Antibody variants against a bacterial tetratricopeptide repeat-containing protein

This site on a bacterial tetratricopeptide repeat-containing protein poses a mixed chemical problem. Its helices present leucines, alanines and a tryptophan among acidic side chains, while a short loop exposes polar backbone. An antibody Fv has to cover the nonpolar surface while compensating the polar groups for the water they lose.

Target sequence: MHERLQAALDALAQGDWQGAHDIAQDDPSPEGAWMHAHLHRLEGDEGNAAYWYRRAGRDPFPGTPEEEAAALREATGGGI

Starting Fv: VH: QVQLVQSGAEVKKPGSSVKVSCKASGYSFSIFPISWVRQAPGQGLEWMGRIIPLYDTANYAQKFQGRVTITADKSTSTAYMELSSLRSEDTAVYYCARERWASRSGSYLDYWGQGTTVTVSS VL: QSVLTQPPSASGTPGQRVTISCSGSSSLMGRSSINWYQQLPGTAPKLLIYDNNKRARGVPDRFSGSKSGTSASLAISGLQSEDEADYYCAALDRSLNAWVFGGGIKLTVL

The two are predicted to dock like this:
């Protein structure tokens, strides 16, 4: 359970991309780095997205942005 | 090519509701918020609220809280704005606009629909 | 409640440079980028400038934007008759999670 990353997802869901980014960049966890990569994917910054996937210990997410958003919601809220 | 095409003009009576559609094409609909902005005759632009289809979440300007509902149908790439309890002051052109997220640049509204005229008269 | 303030009108003659202003609180201007929208008579608004000074696609380089302190400016050099329009500054207010538009300025080209 990542309370701050849940708050970042809630901020993003309300349209506060910058607020979500501020939280993610300060979170040292793999899930924080993954969320950071997702945020750059949504804005179309492929280079930064790739960097943060690597920092998360992941390949770029293979599915759609919709599938990634659902996976992030599960990973930060569901005890993975 | 990005396109936002809105439903046609409406004439409504006071106390009724209106629902305006905004069909998007040429991009991945779910990942870009859609904002609704209105303009009364001879007046400026007034933001009403937005929907983020990816998260199925909406937020509204304080002035419209309780009267406006903004929704999205991802299967048809269409956003909707419904305004209830209409008054003559709600006579305006209603626009949808696509919002871009950017980390250093802030957000901006890069593509706009053609507008939908709603006339509220007794 | 955040506010962006613009004078109601401005004018210029063809070939001149005109500057259109927009101001807001230090908290809004310090946390948000300013966008500029052009609205030609009878048409939808069009993005002109984003991120204070970046031109949108297809916008001629005679349009330029800047922001300093609590003020933002749109400059139009080599003014043309087709530049006669309403101009709005706008920002996403991060504390309210809400878009704010200035009142708009009617530019007349004599």
């Amino acid at each position: 359970m990542h309370e701050r990353l849940q708050a970042a997802l809630d901020a993003l869901a309300q349209g506060d991309w910058q607020g979500a980014h501020d939280i993610a960049q300060d979170d040292p966890s793999p899930e924080g780095a993954w969320m950071h990569a997702h945020l750059h994917r949504l804005e179309g910054d492929e280079g930064n997205a790739a960097y943060w996937y690597r920092r998360a210990g992941r390949d770029p997410f293979p599915g759609t942005p919709e599938e990634e958003a659902a996976a992030l919601r599960e990973a930060t809220g569901g005890g993975i | 090519q990005v396109q936002l095409v809105q439903s046609g003009a409406e004439v409504k009576k006071p106390g009724s509701s209106v629902k305006v559609s905004c069909k998007a094409s040429g991009y991945s609909f779910s990942i870009f918020p859609i904002s609704w902005v209105r303009q009364a005759p001879g007046q400026g632009l007034e933001w009403m609220g937005r929907i983020i289809p990816l998260y199925d979440t909406a937020n509204y300007a304080q002035k419209f809280q309780g009267r406006v509902t903004i929704t999205a149908d991802k299967s048809t790439s269409t956003a909707y704005m419904e305004l209830s309890s209409l008054r003559s002051e709600d006579t305006a052109v209603y626009y949808c606009a696509r919002e871009r997220w950017a980390s250093r640049s802030g957000s901006y509204l890069d593509y706009w629909g053609q507008g939908t005229t709603v006339t509220v008269s007794s | 409640q955040s506010v962006l303030t613009q004078p109601p009108s401005a004018s210029g003659t063809p070939g001149q440079r005109v500057t259109i202003s927009c101001s807001g609180s230090s908290s809004l201007m310090g946390r948000s980028s300013i966008n500029w929208y052009q609205q030609l008579p009878g048409t939808a608004p069009k993005l002109l400038i984003y991120d204070n000074n970046k031109r949108a696609r297809g916008v001629p380089d005679r349009f330029s934007g800047s922001k300093s302190g609590t003020s933002a400016s749109l400059a139009i050099s080599g003014l043309q008759s087709e530049d006669e329009a309403d101009y709005y500054c706008a920002a996403l207010d991060r504390s309210l999670n809400a878009w704010v538009f200035g009142g708009g300025i009617k530019l007349t080209v004599l």

All structures and binding effects here are computed estimates, and only experiments could confirm them. Antibody residues carry a VH or VL prefix, and unprefixed residues belong to the target. Numbering is sequential along each chain.

1. The first design combines VH W101F/A102P with VL M29S. The tryptophan, in CDR-H3, rests against L12, W17 and L42, the alanine grazes W17, Q18 and E43, and the CDR-L1 methionine has no lasting contact. Predicted binding is about the same, so the starting Fv is kept. Phenylalanine holds L12 and W17 but loses L42, suggesting that a smaller aromatic ring can do much of this job.

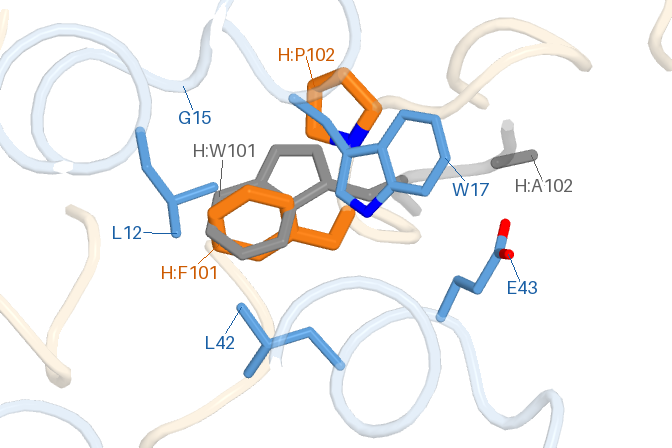
VH W101F/A102P near L12, W17 and L42, with old side chains gray, new ones orange and target residues blue. Throughout, dashed lines are the polar contacts of just the one model drawn; the text follows the consensus of the predictions, so the two can differ.

2. VH R50Y replaces a CDR-H2 arginine that lies against G15 and hydrogen-bonds to its backbone. The mutation is predicted to weaken binding. The model cannot place this variant reliably, but a rigid tyrosine may be unable to reach the backbone as the flexible arginine does.

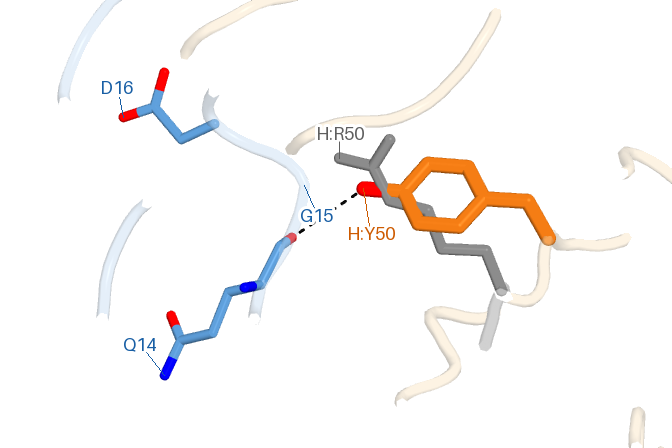
VH R50Y beside target Q14, G15 and D16.

3. VH Y55N changes the CDR-H2 tyrosine that covers L12, A13 and A69 and hydrogen-bonds to H38. This design is a poorer predicted binder. Its pose is uncertain, though a small polar amide would plausibly leave the nonpolar patch poorly covered.

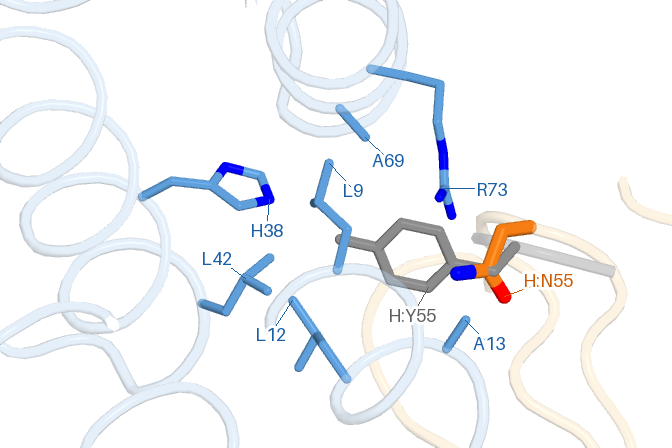
VH Y55N laid onto the earlier pose, with target L12, A13, H38 and A69.

4. VH W101F/A102P now comes without the VL mutation, replacing the tryptophan on L12, W17 and L42 and its lightly engaged neighbor. Predicted binding hardly moves, and the starting Fv stays. The ring again retains L12 and W17, while the proline skims G15 and W17. Elsewhere, contacts gained at E43 may offset losses, which include the hold of VH Y55 on H38 and A69.

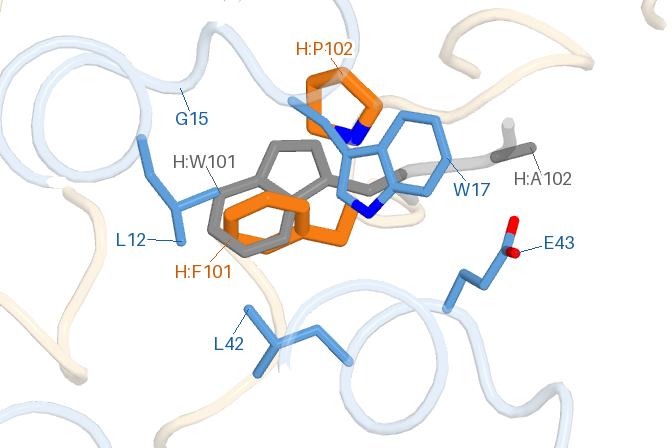
VH W101F/A102P with target L12, G15, W17, L42 and E43.

5. VH N59H and VL L92Q alter residues in CDR-H2 and CDR-L3 that only brush Q14 and G15, respectively. By the model, the design is about as likely to bind as the start, and neither mutation is kept. Both replacements make the same glancing contacts, so these positions probably contribute little here.

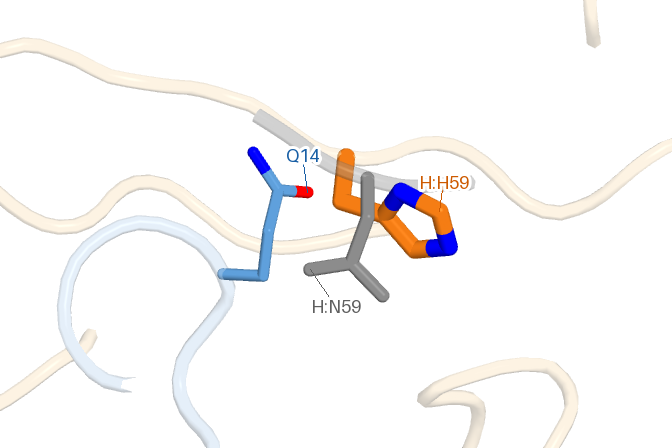
VH N59H next to target Q14.

6. VH T57R is paired with VL R94Q. The CDR-H2 threonine touches A13 and hydrogen-bonds to its backbone, while the CDR-L3 arginine lies along Q18 and forms salt bridges with D16 and D22. The pair is predicted to destabilize the complex. No dependable pose emerges. Glutamine cannot supply the lost charge, but the bulkier residue at VH 57 could also be responsible.

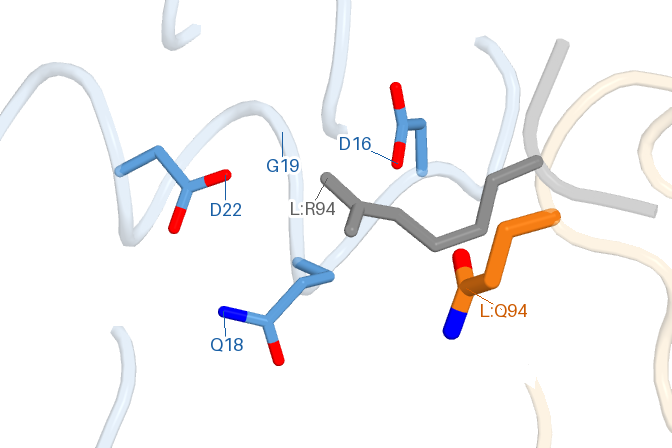
VL R94Q with target D16, Q18 and D22.

7. VH A102S joins VL R94K/N97I. The alanine sits lightly by W17, Q18 and E43, the arginine pairs with D16 and D22, and the CDR-L3 asparagine hydrogen-bonds to the Q14 backbone. The model finds this design less likely to bind. Its contacts cannot be assigned with confidence. Disturbed polar interactions in CDR-L3 are one possible cause, although the mutations cannot be separated.

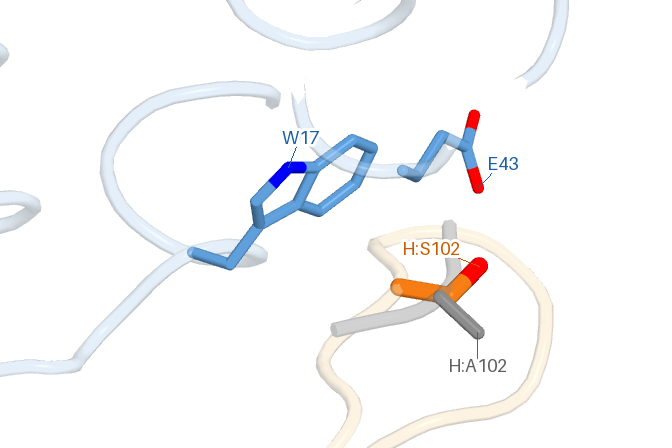
VH A102S superposed on the earlier pose, near target W17 and E43.

8. VH S30G/I31L/S103G changes two loops. In CDR-H1, the serine hydrogen-bonds to E66 and the isoleucine meets L42 and P65; the CDR-H3 serine touches W17 and hydrogen-bonds to E43. Predicted binding is essentially unchanged, leaving the start as the best design so far. Leucine keeps only P65, and the glycines make little or no contact. Either the lost interactions are worth little or the mutations offset one another.

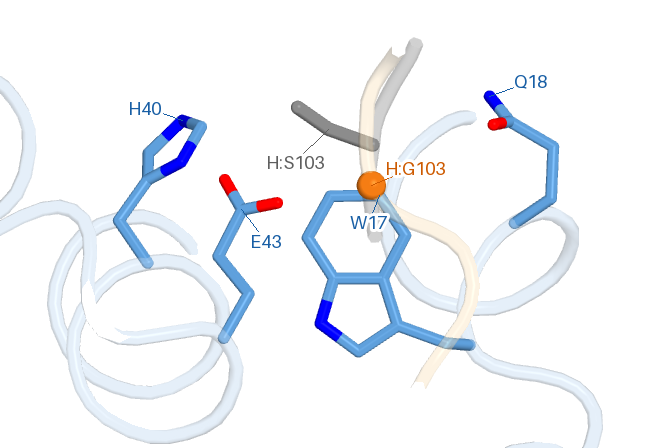
VH S103G among target W17, Q18, H40 and E43.

9. VH Y55M exchanges the tyrosine on L12, A13, A69 and H38 for methionine. This is predicted to weaken binding greatly. There is no trustworthy pose to inspect. Since both asparagine and methionine fall short, the patch may need the broad, rigid face of a ring, which hydrophobicity alone does not provide.

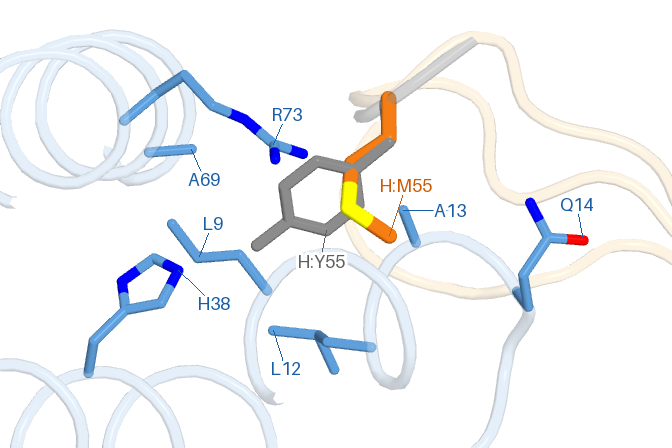
VH Y55M laid onto the earlier pose, with target L12, A13, H38 and A69.

10. VH W101E/S103Q replaces the tryptophan against L12, W17 and L42 and the serine bonded to E43. The result is a much poorer predicted binder. Its placement is unresolved, but a carboxylate on nonpolar surface near acidic residues should be costly. The longer glutamine may add to the penalty.

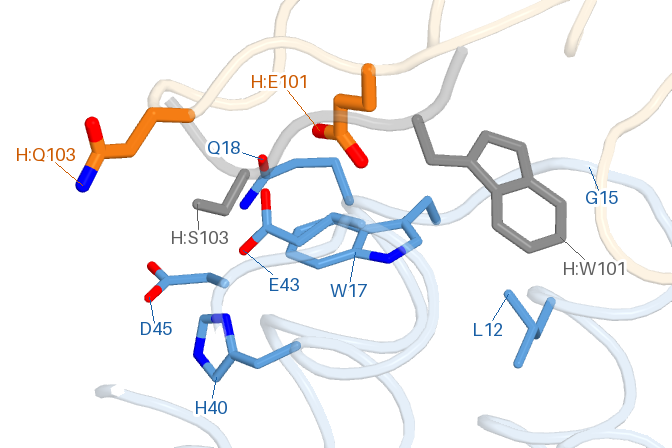
VH W101E/S103Q superposed on the earlier pose, with target L12, W17, E43 and D45.

11. VH Y55F/R104T comes with VL N97L. The tyrosine covers L12, A13 and A69 and bonds to H38, the CDR-H3 arginine has no persistent partner, and the asparagine bonds to the Q14 backbone. Together they are predicted to stabilize the complex, and all three carry forward in the best design so far. Phenylalanine preserves the nonpolar contacts without the H38 bond, so the hydroxyl appears dispensable. Leucine settles against Q14 and D16, while threonine has no stable contact. VH R100 and VH W101 gain contacts with E43, and VL R94 loses its bridge to D16. No single mutation can take the credit.

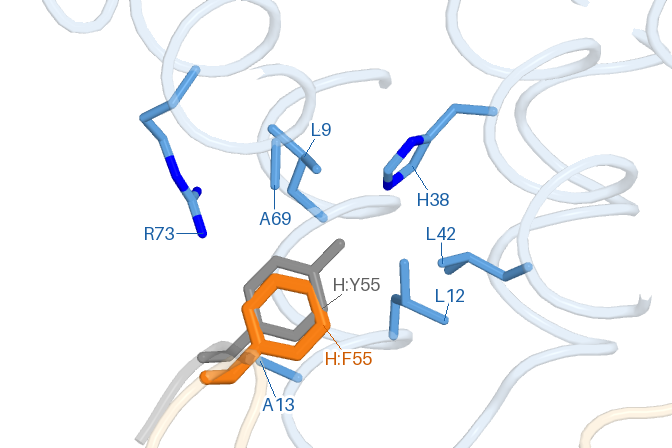
VH Y55F with target L12, A13, H38 and A69.

12. VH S30G, alone on this new background, removes the hydroxyl that bonds to E66. It is predicted to strengthen binding greatly and gives the new best design so far. Glycine makes no lasting contact, but VH P33 now meets W17, VH R50 bonds to the Q14 backbone and VH I52 touches G15, while VH W101 leaves L12, G15 and L42. Glycine's backbone freedom may let the loops resettle. Design 8 includes this mutation without a net gain, so its benefit seems to depend on the surrounding sequence.

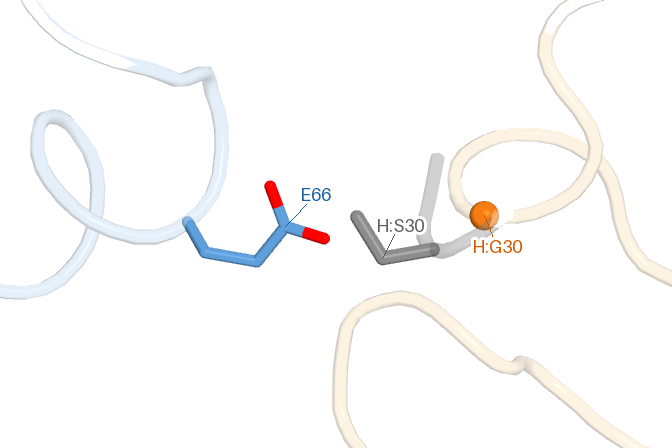
VH S30G beside target E66.

13. VH W101R is combined with VL R94S. The tryptophan now contacts W17, Q18, H21 and E43, with a hydrogen bond to Q18, and the VL arginine lies along Q18 and pairs with D22. By the model, this design is far less likely to bind. The Fv adopts a different pose, with the new VH arginine bridging to D16 and the serine disengaged. That salt bridge apparently cannot repay the loss of both the aromatic surface and the original ion pair.

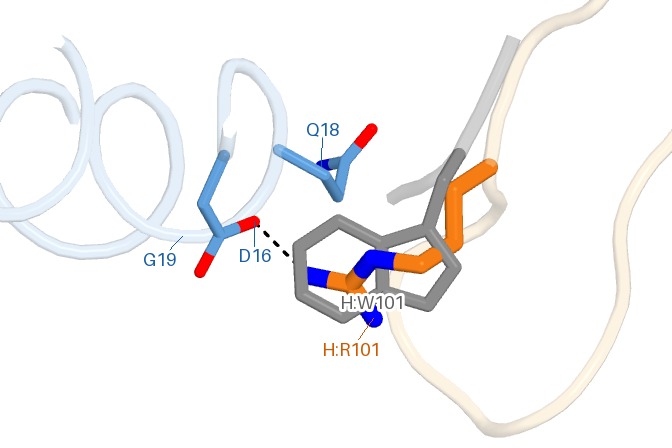
VH W101R near target D16, Q18 and G19, with the old binder laid onto the new pose.

14. VH P33V/T57Q/E99I changes the CDR-H1 proline on W17, the threonine bonded to the A13 backbone, and a CDR-H3 glutamate that grazes W17. The set is predicted to destabilize the complex severely. Valine and isoleucine find no steady partners, and glutamine touches A13 without the hydrogen bond. VH R50 also loses its bond to G15. Losing these backbone anchors is a plausible cause, whichever mutation drives it.

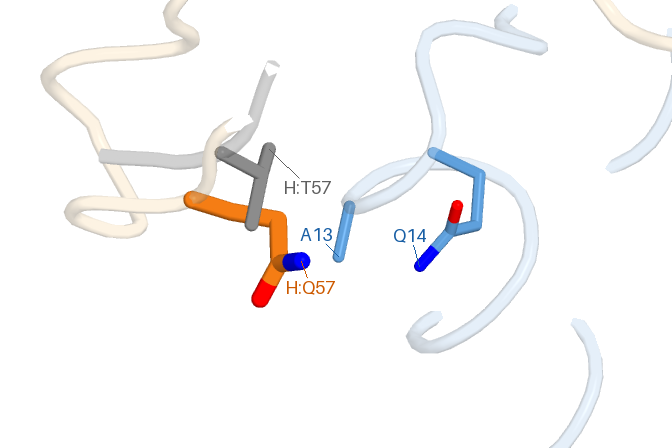
VH T57Q with target A13 and Q14.

15. VH P33I/I52V replaces the same proline on W17 and shortens a CDR-H2 isoleucine lying against Q14 and G15. This is a better predicted binder and becomes the best design so far. Both new side chains make only marginal contact, so their own interactions do not explain the gain. However, VH W101 regains L12 and G15, and VH A102 closes onto W17, suggesting that the pair lets CDR-H3 seat better.

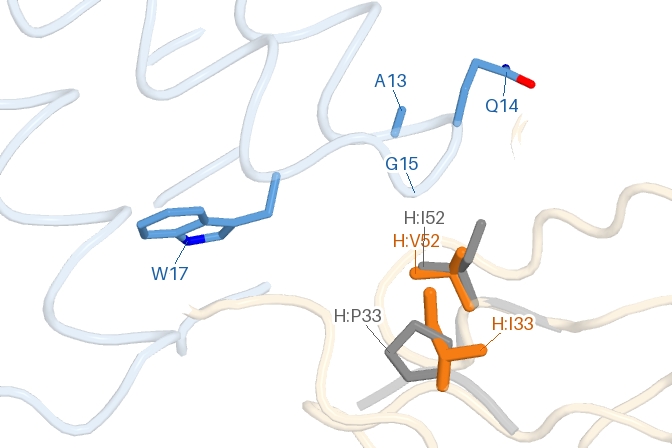
VH P33I/I52V near target A13, Q14, G15 and W17.

16. VL R94K substitutes lysine for the arginine that runs along Q18 to form a salt bridge with D22. The mutation is predicted to weaken binding sharply. Lysine holds neither contact, and VH T104 loses the hydrogen bonds it has by now formed with E43. Positive charge alone seems insufficient; arginine's reach and its flat guanidinium group, with several hydrogen-bond donors, probably matter.

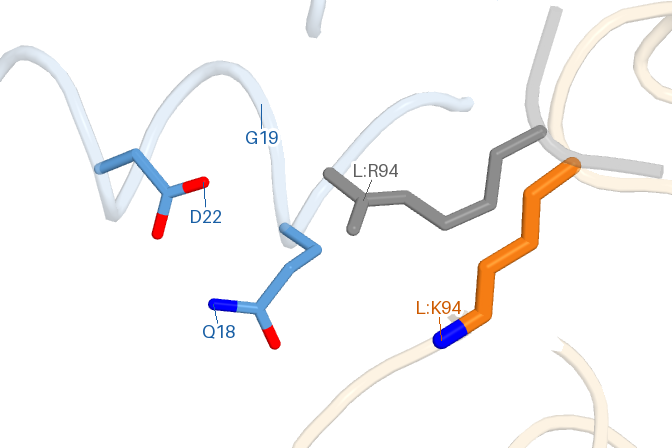
VL R94K with target Q18, G19 and D22.

17. VL R94S puts a short, neutral side chain in place of that same partner of Q18 and D22. The model makes this design much less likely to bind. Serine has no sustained contact, and VH A102 comes away from W17, L42 and E43. As with lysine, the disturbance extends to CDR-H3, suggesting that the arginine helps position the whole Fv.

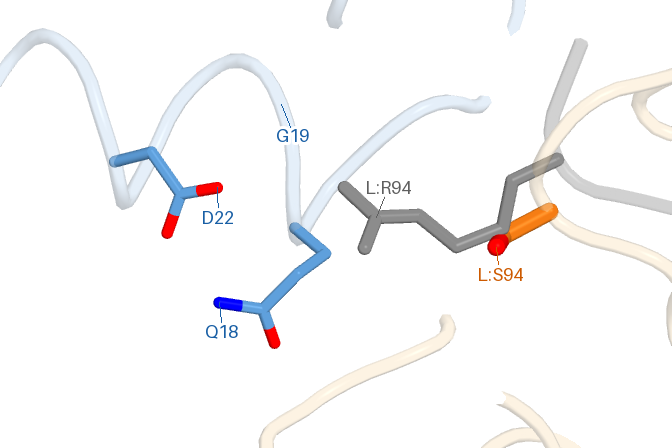
VL R94S beside target Q18, G19 and D22.

18. VH T104F accompanies VL R94Q/L97K. The threonine touches W17 and bonds to E43 through both side chain and backbone, the arginine engages Q18 and D22, and the leucine rests on Q14 and D16. The combination is a far poorer predicted binder. Phenylalanine lies against Q18 and H21, glutamine only skims D16 and Q18, and lysine forms a salt bridge with D16. Given designs 16 and 17, losing the arginine could suffice to explain this, though the other mutations may contribute.

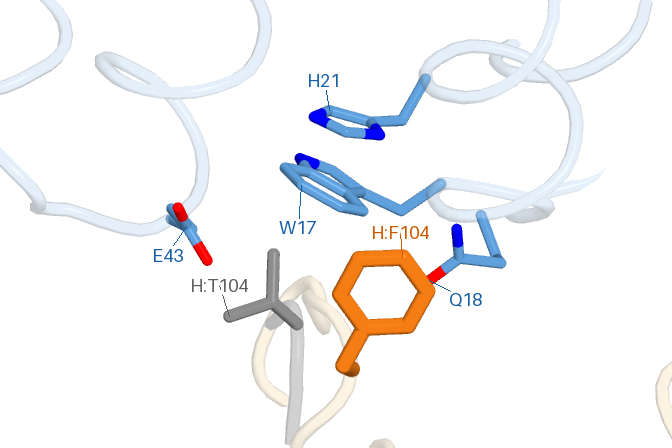
VH T104F among target W17, Q18, H21 and E43.

The best design overall is design 15, which carries VH S30G/P33I/I52V/Y55F/R104T and VL N97L. It is a far better predicted binder than the start, and its interface is modelled with confidence.

Final Fv: VH: QVQLVQSGAEVKKPGSSVKVSCKASGYSFGIFIISWVRQAPGQGLEWMGRIVPLFDTANYAQKFQGRVTITADKSTSTAYMELSSLRSEDTAVYYCARERWASTSGSYLDYWGQGTTVTVSS VL: QSVLTQPPSASGTPGQRVTISCSGSSSLMGRSSINWYQQLPGTAPKLLIYDNNKRARGVPDRFSGSKSGTSASLAISGLQSEDEADYYCAALDRSLLAWVFGGGIKLTVL

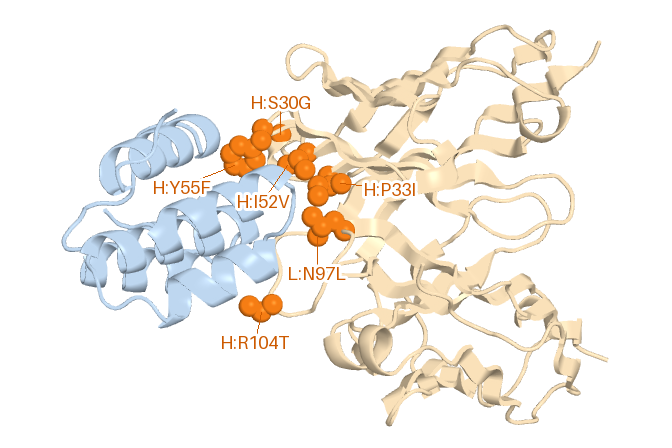
The whole final complex, with the target pale blue, the binder pale orange and side chains that differ from the start as orange spheres.

The predictions favor aromatic cover for this target's nonpolar surface. VH 55 calls for a ring over L12, A13 and A69, with no apparent need for a hydroxyl. VH 101 suits tryptophan against L12, G15 and W17, although phenylalanine is tolerated alongside VH A102P in the starting background. VH I31, VH L54 and VH A102 extend the packing across L42 and P65, and VL L97 covers Q14 and D16.

Among the polar contacts, the clearest predicted preference is arginine at VL 94, reaching along Q18 to D22. VH R50 and VH T57 hydrogen-bond to the backbone at G15 and A13, VH R100 and VH T104 bond to E43, and framework VH K74 pairs with E66. Around these contacts, the model favors glycine at VH 30 in the later background, and isoleucine at VH 33 together with valine at VH 52, perhaps because they help other residues settle.

The predictions argue against replacing VL R94, even with lysine, against tyrosine at VH 50, and against giving up the ring at VH 55. On the less direct evidence of combined mutations, they also disfavor a charge at VH 101 and changes that break the backbone hydrogen bonds to A13 and G15.